Student: The target is a PadR family transcription regulator: MADLDLIILGSLLGMPAHGYQLKQNIELTYGKRYVNLSNSRLYPRLSKLEADGYIEGKREPQEKVPDRKTFHVTPAGIERLKELVATPLGPREDEFDFLARASFFGLITADERRKIIEPLYQAKVNELAEARKKREQFGQYMDKFSLAVLDYGIAAIGNTVEMYRKLLDAE

The starting minibinder is: SMRERVERLFDELAESDISDDEKIEVLERLVEEVKEEKGLDLQDAGLFIYEAYFGSPDREENRDFWTLLLLSAGMRAAIKEVQ

In silico complex, binder last:
Amino acid sequence: MADLDLIILGSLLGMPAHGYQLKQNIELTYGKRYVNLSNSRLYPRLSKLEADGYIEGKREPQEKVPDRKTFHVTPAGIERLKELVATPLGPREDEFDFLARASFFGLITADERRKIIEPLYQAKVNELAEARKKREQFGQYMDKFSLAVLDYGIAAIGNTVEMYRKLLDAE
Amino acid sequence: SMRERVERLFDELAESDISDDEKIEVLERLVEEVKEEKGLDLQDAGLFIYEAYFGSPDREENRDFWTLLLLSAGMRAAIKEVQ
């Protein structure tokens, strides 16, 4: 699961929101399959981010609901978001963790993006070559269901390679 | 007024044949226009537009759609301001 602070800061930078709307916006953006937020997970992180100075609750300039705070990202919060986006993936992070960061790659430099992507790209190219070699060497001995699964995997790896190439070339 | 202009723009976009990406570009430009005319920072300008969208005749049936477009426009504007 992607870093919740990254998701909160990113969503609020796109549009300030109070807590309920923020939850709806996050679930809408990422889908409940990847981000299933409870109030017990969300509101403590909001309080911590506010206490650390990364977000600020403000009354709306033209209030429609009295006493409700709408959270805005502070300058420190923007810098924190950039830092989180630029952090290389750890060994326990998966493809969704990468995709969450990649959606904010416009916030960091091309060099920072390359530092994250290049090792992933090289590893995935090697994985594709190995999968294609297995297909070539053993495909004729595989039953039709196993072969369909292998062919799906090769296509999926290839799609990821193309994605990394596209992101590297976006400069 | 700026609010009336924003509401009318949502009506026009709802009726338009242009692509969703083109709609996001229009909304992105609107964020900059609101920022300049109202003297708001970028985030407050985006919030102003979001609040005005509740006046659009299409808002209830297409709330998720417009929310996603507004989130996208806000992010594009924020990226430009940071760069």
């Amino acid at each position: 699961m992607a870093d919740l602070d990254l998701i909160i800061l990113g969503s609020l930078l796109g549009m300030p929101a109070h807590g309920y709307q923020l939850k709806q916006n996050i679930e809408l953006t990422y889908g409940k399959r990847y981000v299933n937020l409870s109030n017990s997970r969300l509101y403590p992180r909001l309080s911590k981010l506010e206490a650390d100075g990364y977000i600020e609750g403000k009354r709306e300039p033209q209030e429609k609901v009295p006493d409700r705070k709408t959270f805005h990202v502070t300058p420190a919060g923007i810098e924190r978001l950039k830092e989180l986006v630029a952090t290389p993936l750890g060994p326990r992070e998966d493809e969704f963790d990468f995709l969450a960061r990649a959606s904010f790659f416009g916030l960091i430099t091309a060099d920072e993006r390359r530092k994250i992507i290049e090792p992933l790209y090289q590893a995935k190219v090697n994985e594709l070559a190995e999968a294609r070699k297995k297909r070539e060497q053993f495909g004729q001995y595989m039953d039709k269901f196993s072969l369909a699964v292998l062919d799906y995997g090769i296509a999926a790896i290839g799609n990821t390679v193309e994605m990394y190439r596209k992101l590297l070339d976006a400069e | 007024s700026m609010r009336e202009r924003v509401e009318r723009l949502f009506d026009e976009l709802a009726e338009s044949d242009i692509s969703d990406d083109e709609k996001i570009e229009v909304l992105e430009r609107l964020v900059e226009e609101v920022k300049e005319e109202k003297g708001l920072d970028l985030q407050d300008a985006g919030l102003f537009i979001y609040e005005a969208y509740f006046g659009s005749p299409d808002r209830e049936e297409n709330r998720d759609f417009w929310t996603l477009l507004l989130l996208s426009a806000g992010m594009r504007a924020a990226i430009k301001e940071v760069q």

Tutor: All structures and outcomes here are computed predictions, untested by experiment.

Student: Is the binder's Q83W mutant a stronger binder?

Tutor: No, it is predicted to bind about as well. At the binder's tip, tryptophan keeps glutamine's hydrogen bond to the backbone of target G106 and adds contact with L107, I108 and T109, to no evident benefit. The starting design remains the template.

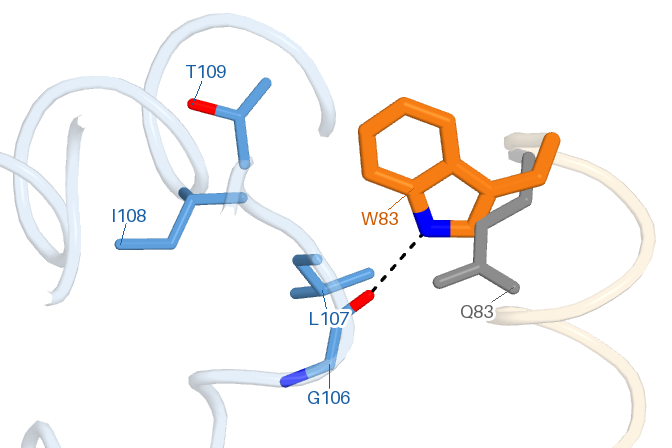
Q83W beside target G106, L107, I108 and T109, with the old side chain gray, the new one orange and target residues blue. Each close-up shows one of several predicted models, with close polar atoms joined by dashes; only those that persist from model to model count as bonds in the text.

Student: Would ordering L47I give me a better binder than I have now?

Tutor: No, a far worse one, by prediction. L47, on helix 3, rests against target E60, while isoleucine also touches P16, T70 and H72. Those contacts don't explain the loss, though branching near the backbone may suit this helix poorly.

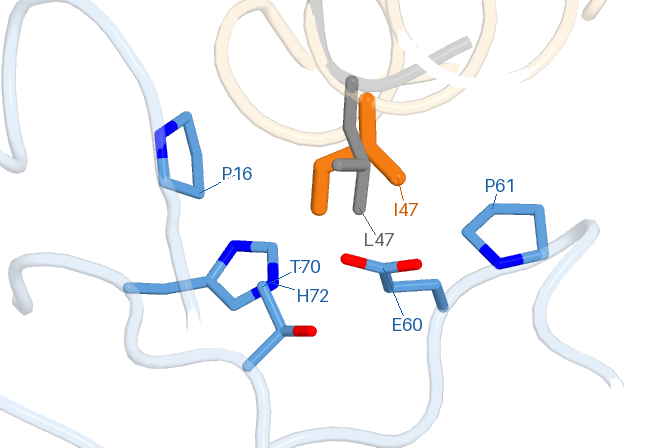
L47I with target P16, E60, T70 and H72.

Student: What is the expected affinity change for M75L?

Tutor: An increase. On helix 4, methionine meets target G10, L13 and F104, and leucine keeps L13 and F104. Being less flexible, it may settle against these hydrophobic residues at a lower cost. This mutant becomes the template.

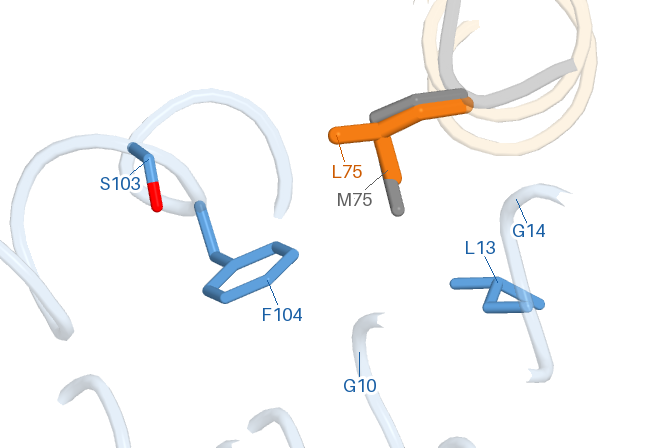
M75L with target G10, L13 and F104.

Student: Which direction does affinity move with I79L?

Tutor: Downward, in the prediction. Both side chains lie against target G106 and L107, but binder V82 loses touch with target K82. Leucine's different shape may shift the end of helix 4.

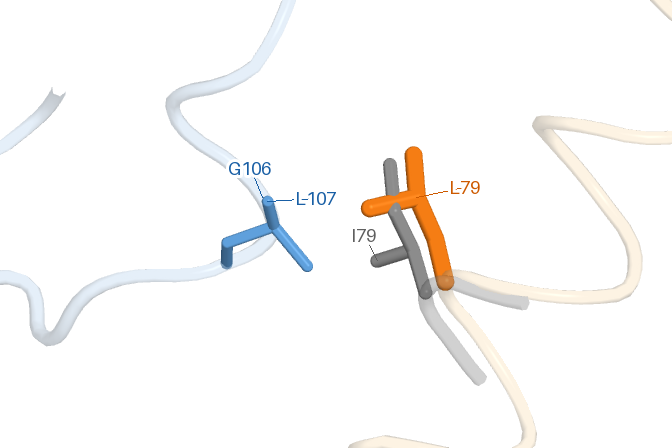
I79L with target G106 and L107.

Student: Does the Q83Y mutant hold the target more tightly?

Tutor: Seemingly not; its modelled grip loosens. Tyrosine trades the hydrogen bond to target G106 for bonds to the backbone of L107 and I108. It also leans on L107, which binder V82 stops touching, so the new contacts may come at a neighbour's expense.

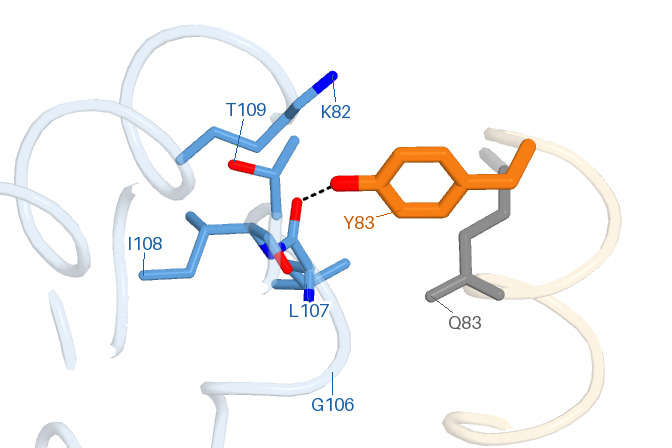
Q83Y with target G106, L107 and I108.

Student: Is L68D deleterious to binding?

Tutor: Yes, it is predicted to be severely so. L68, on helix 4, lies against target L28. The mutant cannot be placed reliably, so its contacts are unknown, but a charge beside that hydrophobic side chain is plausibly costly.

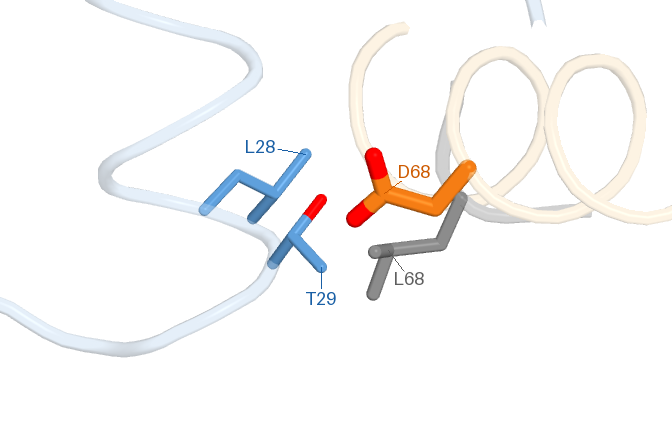
L68D laid onto the template's pose, with target L28 and T29.

Student: Does Y50L make a stronger binder?

Tutor: No, it is computed to be much weaker. Y50, on helix 3, touches target M15 and hydrogen-bonds to Q21. Leucine keeps only M15, and binder L75 loses target L13. Tyrosine's reach and hydroxyl probably help seat the binder.

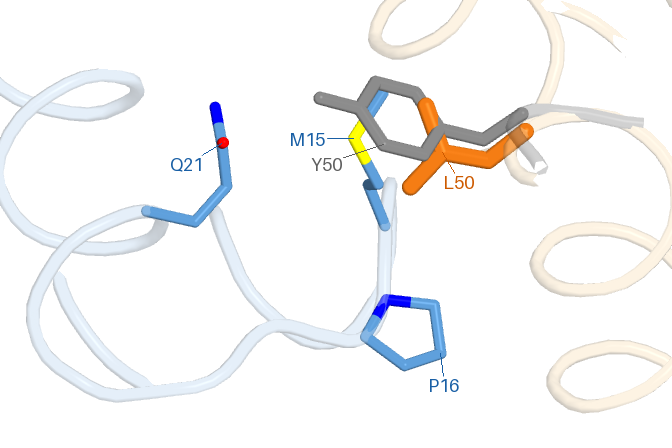
Y50L with target M15, P16 and Q21.

Student: Would I get a better binder by ordering V82L?

Tutor: No, expect an equivalent one. Leucine swaps valine's contacts with target K82 and L107 for I78, while binder L47 gains target T70. It looks like an even trade, and the template keeps valine.

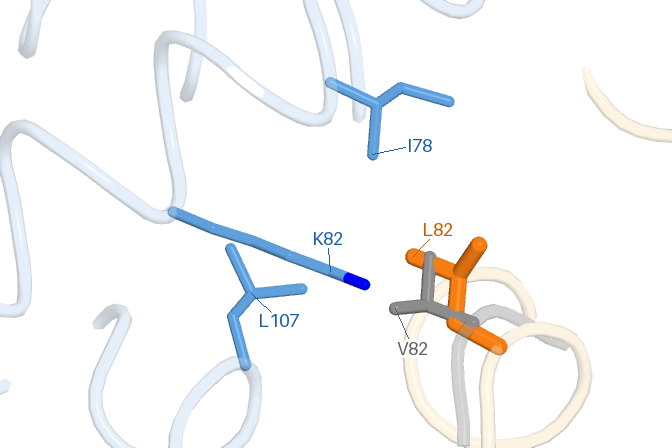
V82L with target I78, K82 and L107.

Student: What affinity change should I expect from G46T?

Tutor: A predicted increase. Glycine here on helix 3 has no lasting contact with the target, whereas threonine reaches target M15. It probably fills a gap, and replacing glycine may also steady the helix. The template now carries G46T/M75L.

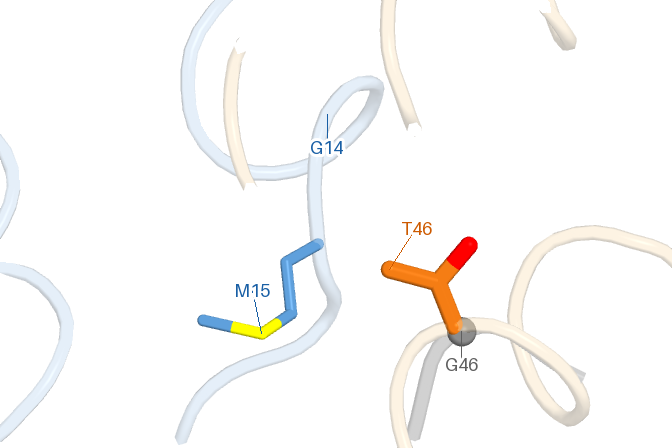
G46T with target G14 and M15.

Student: Which way does affinity go with L75K?

Tutor: Nowhere; the predicted affinity stays put. Lysine loses target L13, keeps F104 and hydrogen-bonds to S103, including its backbone. The polar bonds may make up for the lost hydrophobic contact. Leucine stays in the template.

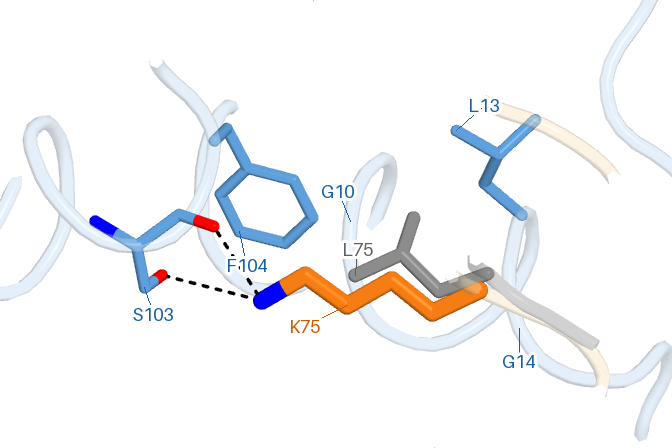
L75K with target L13, S103 and F104.

Student: Does Q43Y tighten the hold on the target?

Tutor: Seemingly not; the predicted hold weakens. Q43, on helix 3, sits against target P16, H72 and V73 and hydrogen-bonds to the V73 backbone. Tyrosine gains L13 but gives up H72 and that bond, which suggests the amide matters.

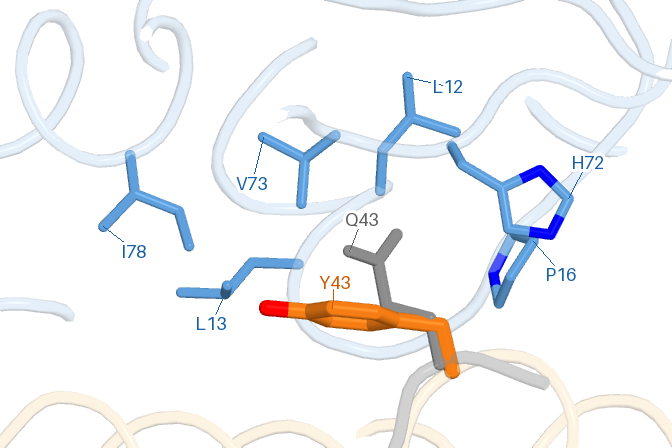
Q43Y with target L13, P16, H72 and V73.

Student: Does Q43F harm binding?

Tutor: Yes, greatly, according to the prediction. Phenylalanine keeps target P16, H72 and V73 and adds L13, while binder L47 loses P16. Both aromatic mutants lack the bond to V73, so extra hydrophobic contact seems a poor substitute for it.

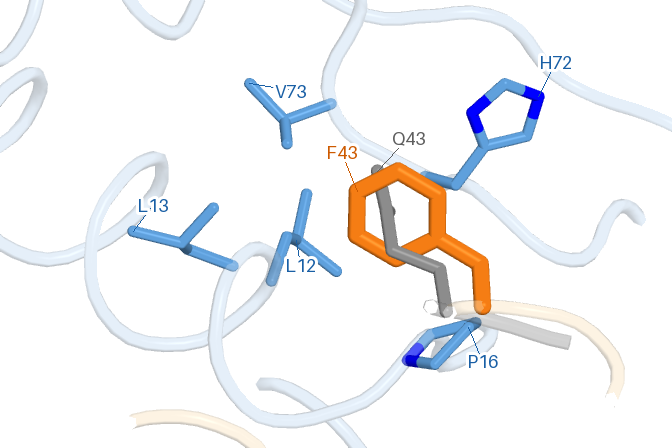
Q43F with target L13, P16, H72 and V73.

Student: Is the L47K mutant a stronger binder?

Tutor: No, its modelled binding is about the same, so leucine stays. In this template L47 touches target P16 and E60. Lysine keeps P16, adds T70 and forms a salt bridge with E60, perhaps offset by the cost of shedding water. Like leucine, and unlike isoleucine, it is unbranched next to the backbone, which may be why it fits.

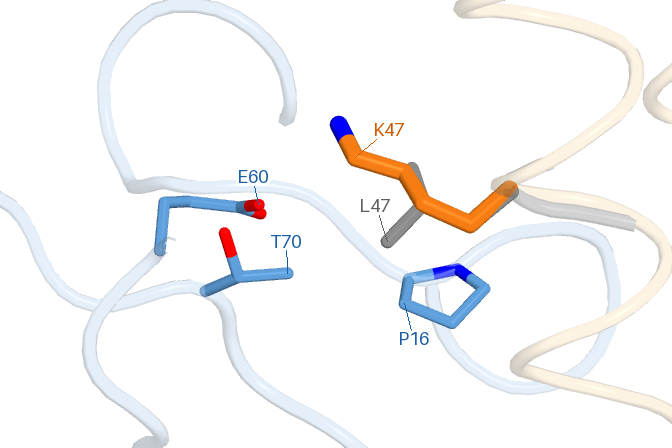
L47K with target P16, E60 and T70.

Student: Would ordering L68A improve on what I have?

Tutor: No, it is predicted to be equivalent, and the template keeps leucine. Alanine still touches target L28. That suggests aspartate's trouble here comes from its charge or poor fit in a helix, rather than from lost bulk.

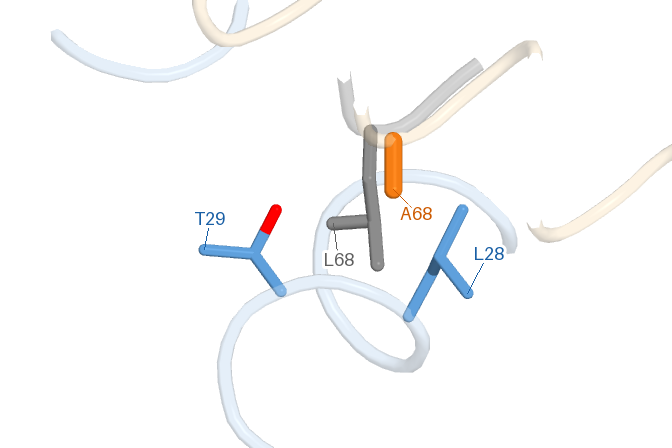
L68A with target L28 and T29.

Student: What is the expected affinity change for D64E?

Tutor: None to speak of. Both acidic side chains rest against target L28 from helix 4, and the longer one finds no new partner. The template keeps aspartate.

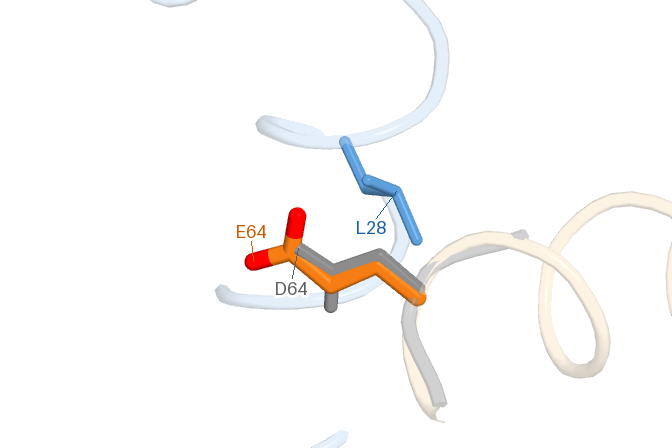
D64E with target L28.

Student: Where does affinity move with L70Q?

Tutor: Downward, as computed. Binder L70, on helix 4, lies against target M15, whereas glutamine only grazes G14 and M15. Binder L47 also loses target P16. A polar amide probably covers the methionine less well than leucine does.

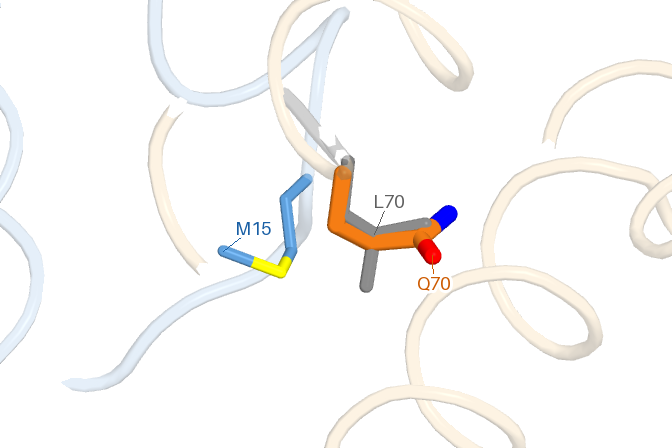
L70Q with target M15.

Student: Which design comes out best overall?

Tutor: G46T/M75L, which has a confidently modelled interface and is predicted to be far better than the start: SMRERVERLFDELAESDISDDEKIEVLERLVEEVKEEKGLDLQDATLFIYEAYFGSPDREENRDFWTLLLLSAGLRAAIKEVQ

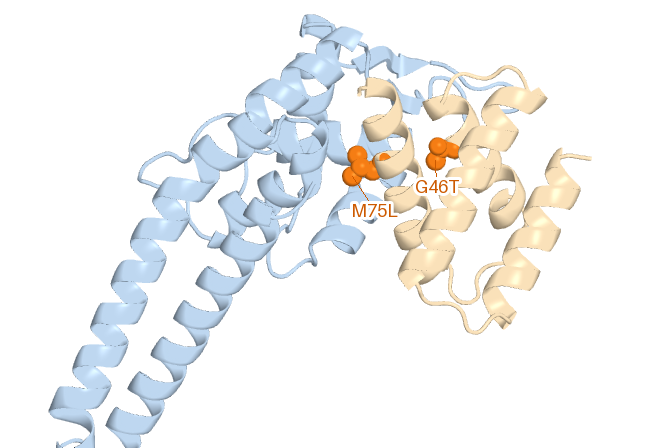
The final complex, with the target pale blue, the binder pale orange and the G46T/M75L side chains as orange spheres.

Student: What does this target want from a binder?

Tutor: The predictions favor well-fitted, largely hydrophobic contact from helices 3 and 4. Binder T46, Y50, L70 and L71 gather around target M15, binder L75 and A78 cover target L13, and binder I79 and V82 meet target L107. They also favor glutamine at 43 and tyrosine at 50, probably for their hydrogen bonds to target V73 and Q21.

There is latitude for lysine at binder positions 47 and 75, where it finds a polar partner, and for glutamate at 64, alanine at 68, leucine at 82 or tryptophan at 83, though none improves on its template. The predictions argue against aromatics at 43, isoleucine at 47, leucine at 50 or 79, aspartate at 68, glutamine at 70 and tyrosine at 83. Touching more of the target is not enough for a predicted gain, especially when an existing hydrogen bond or a neighbour's contact is lost.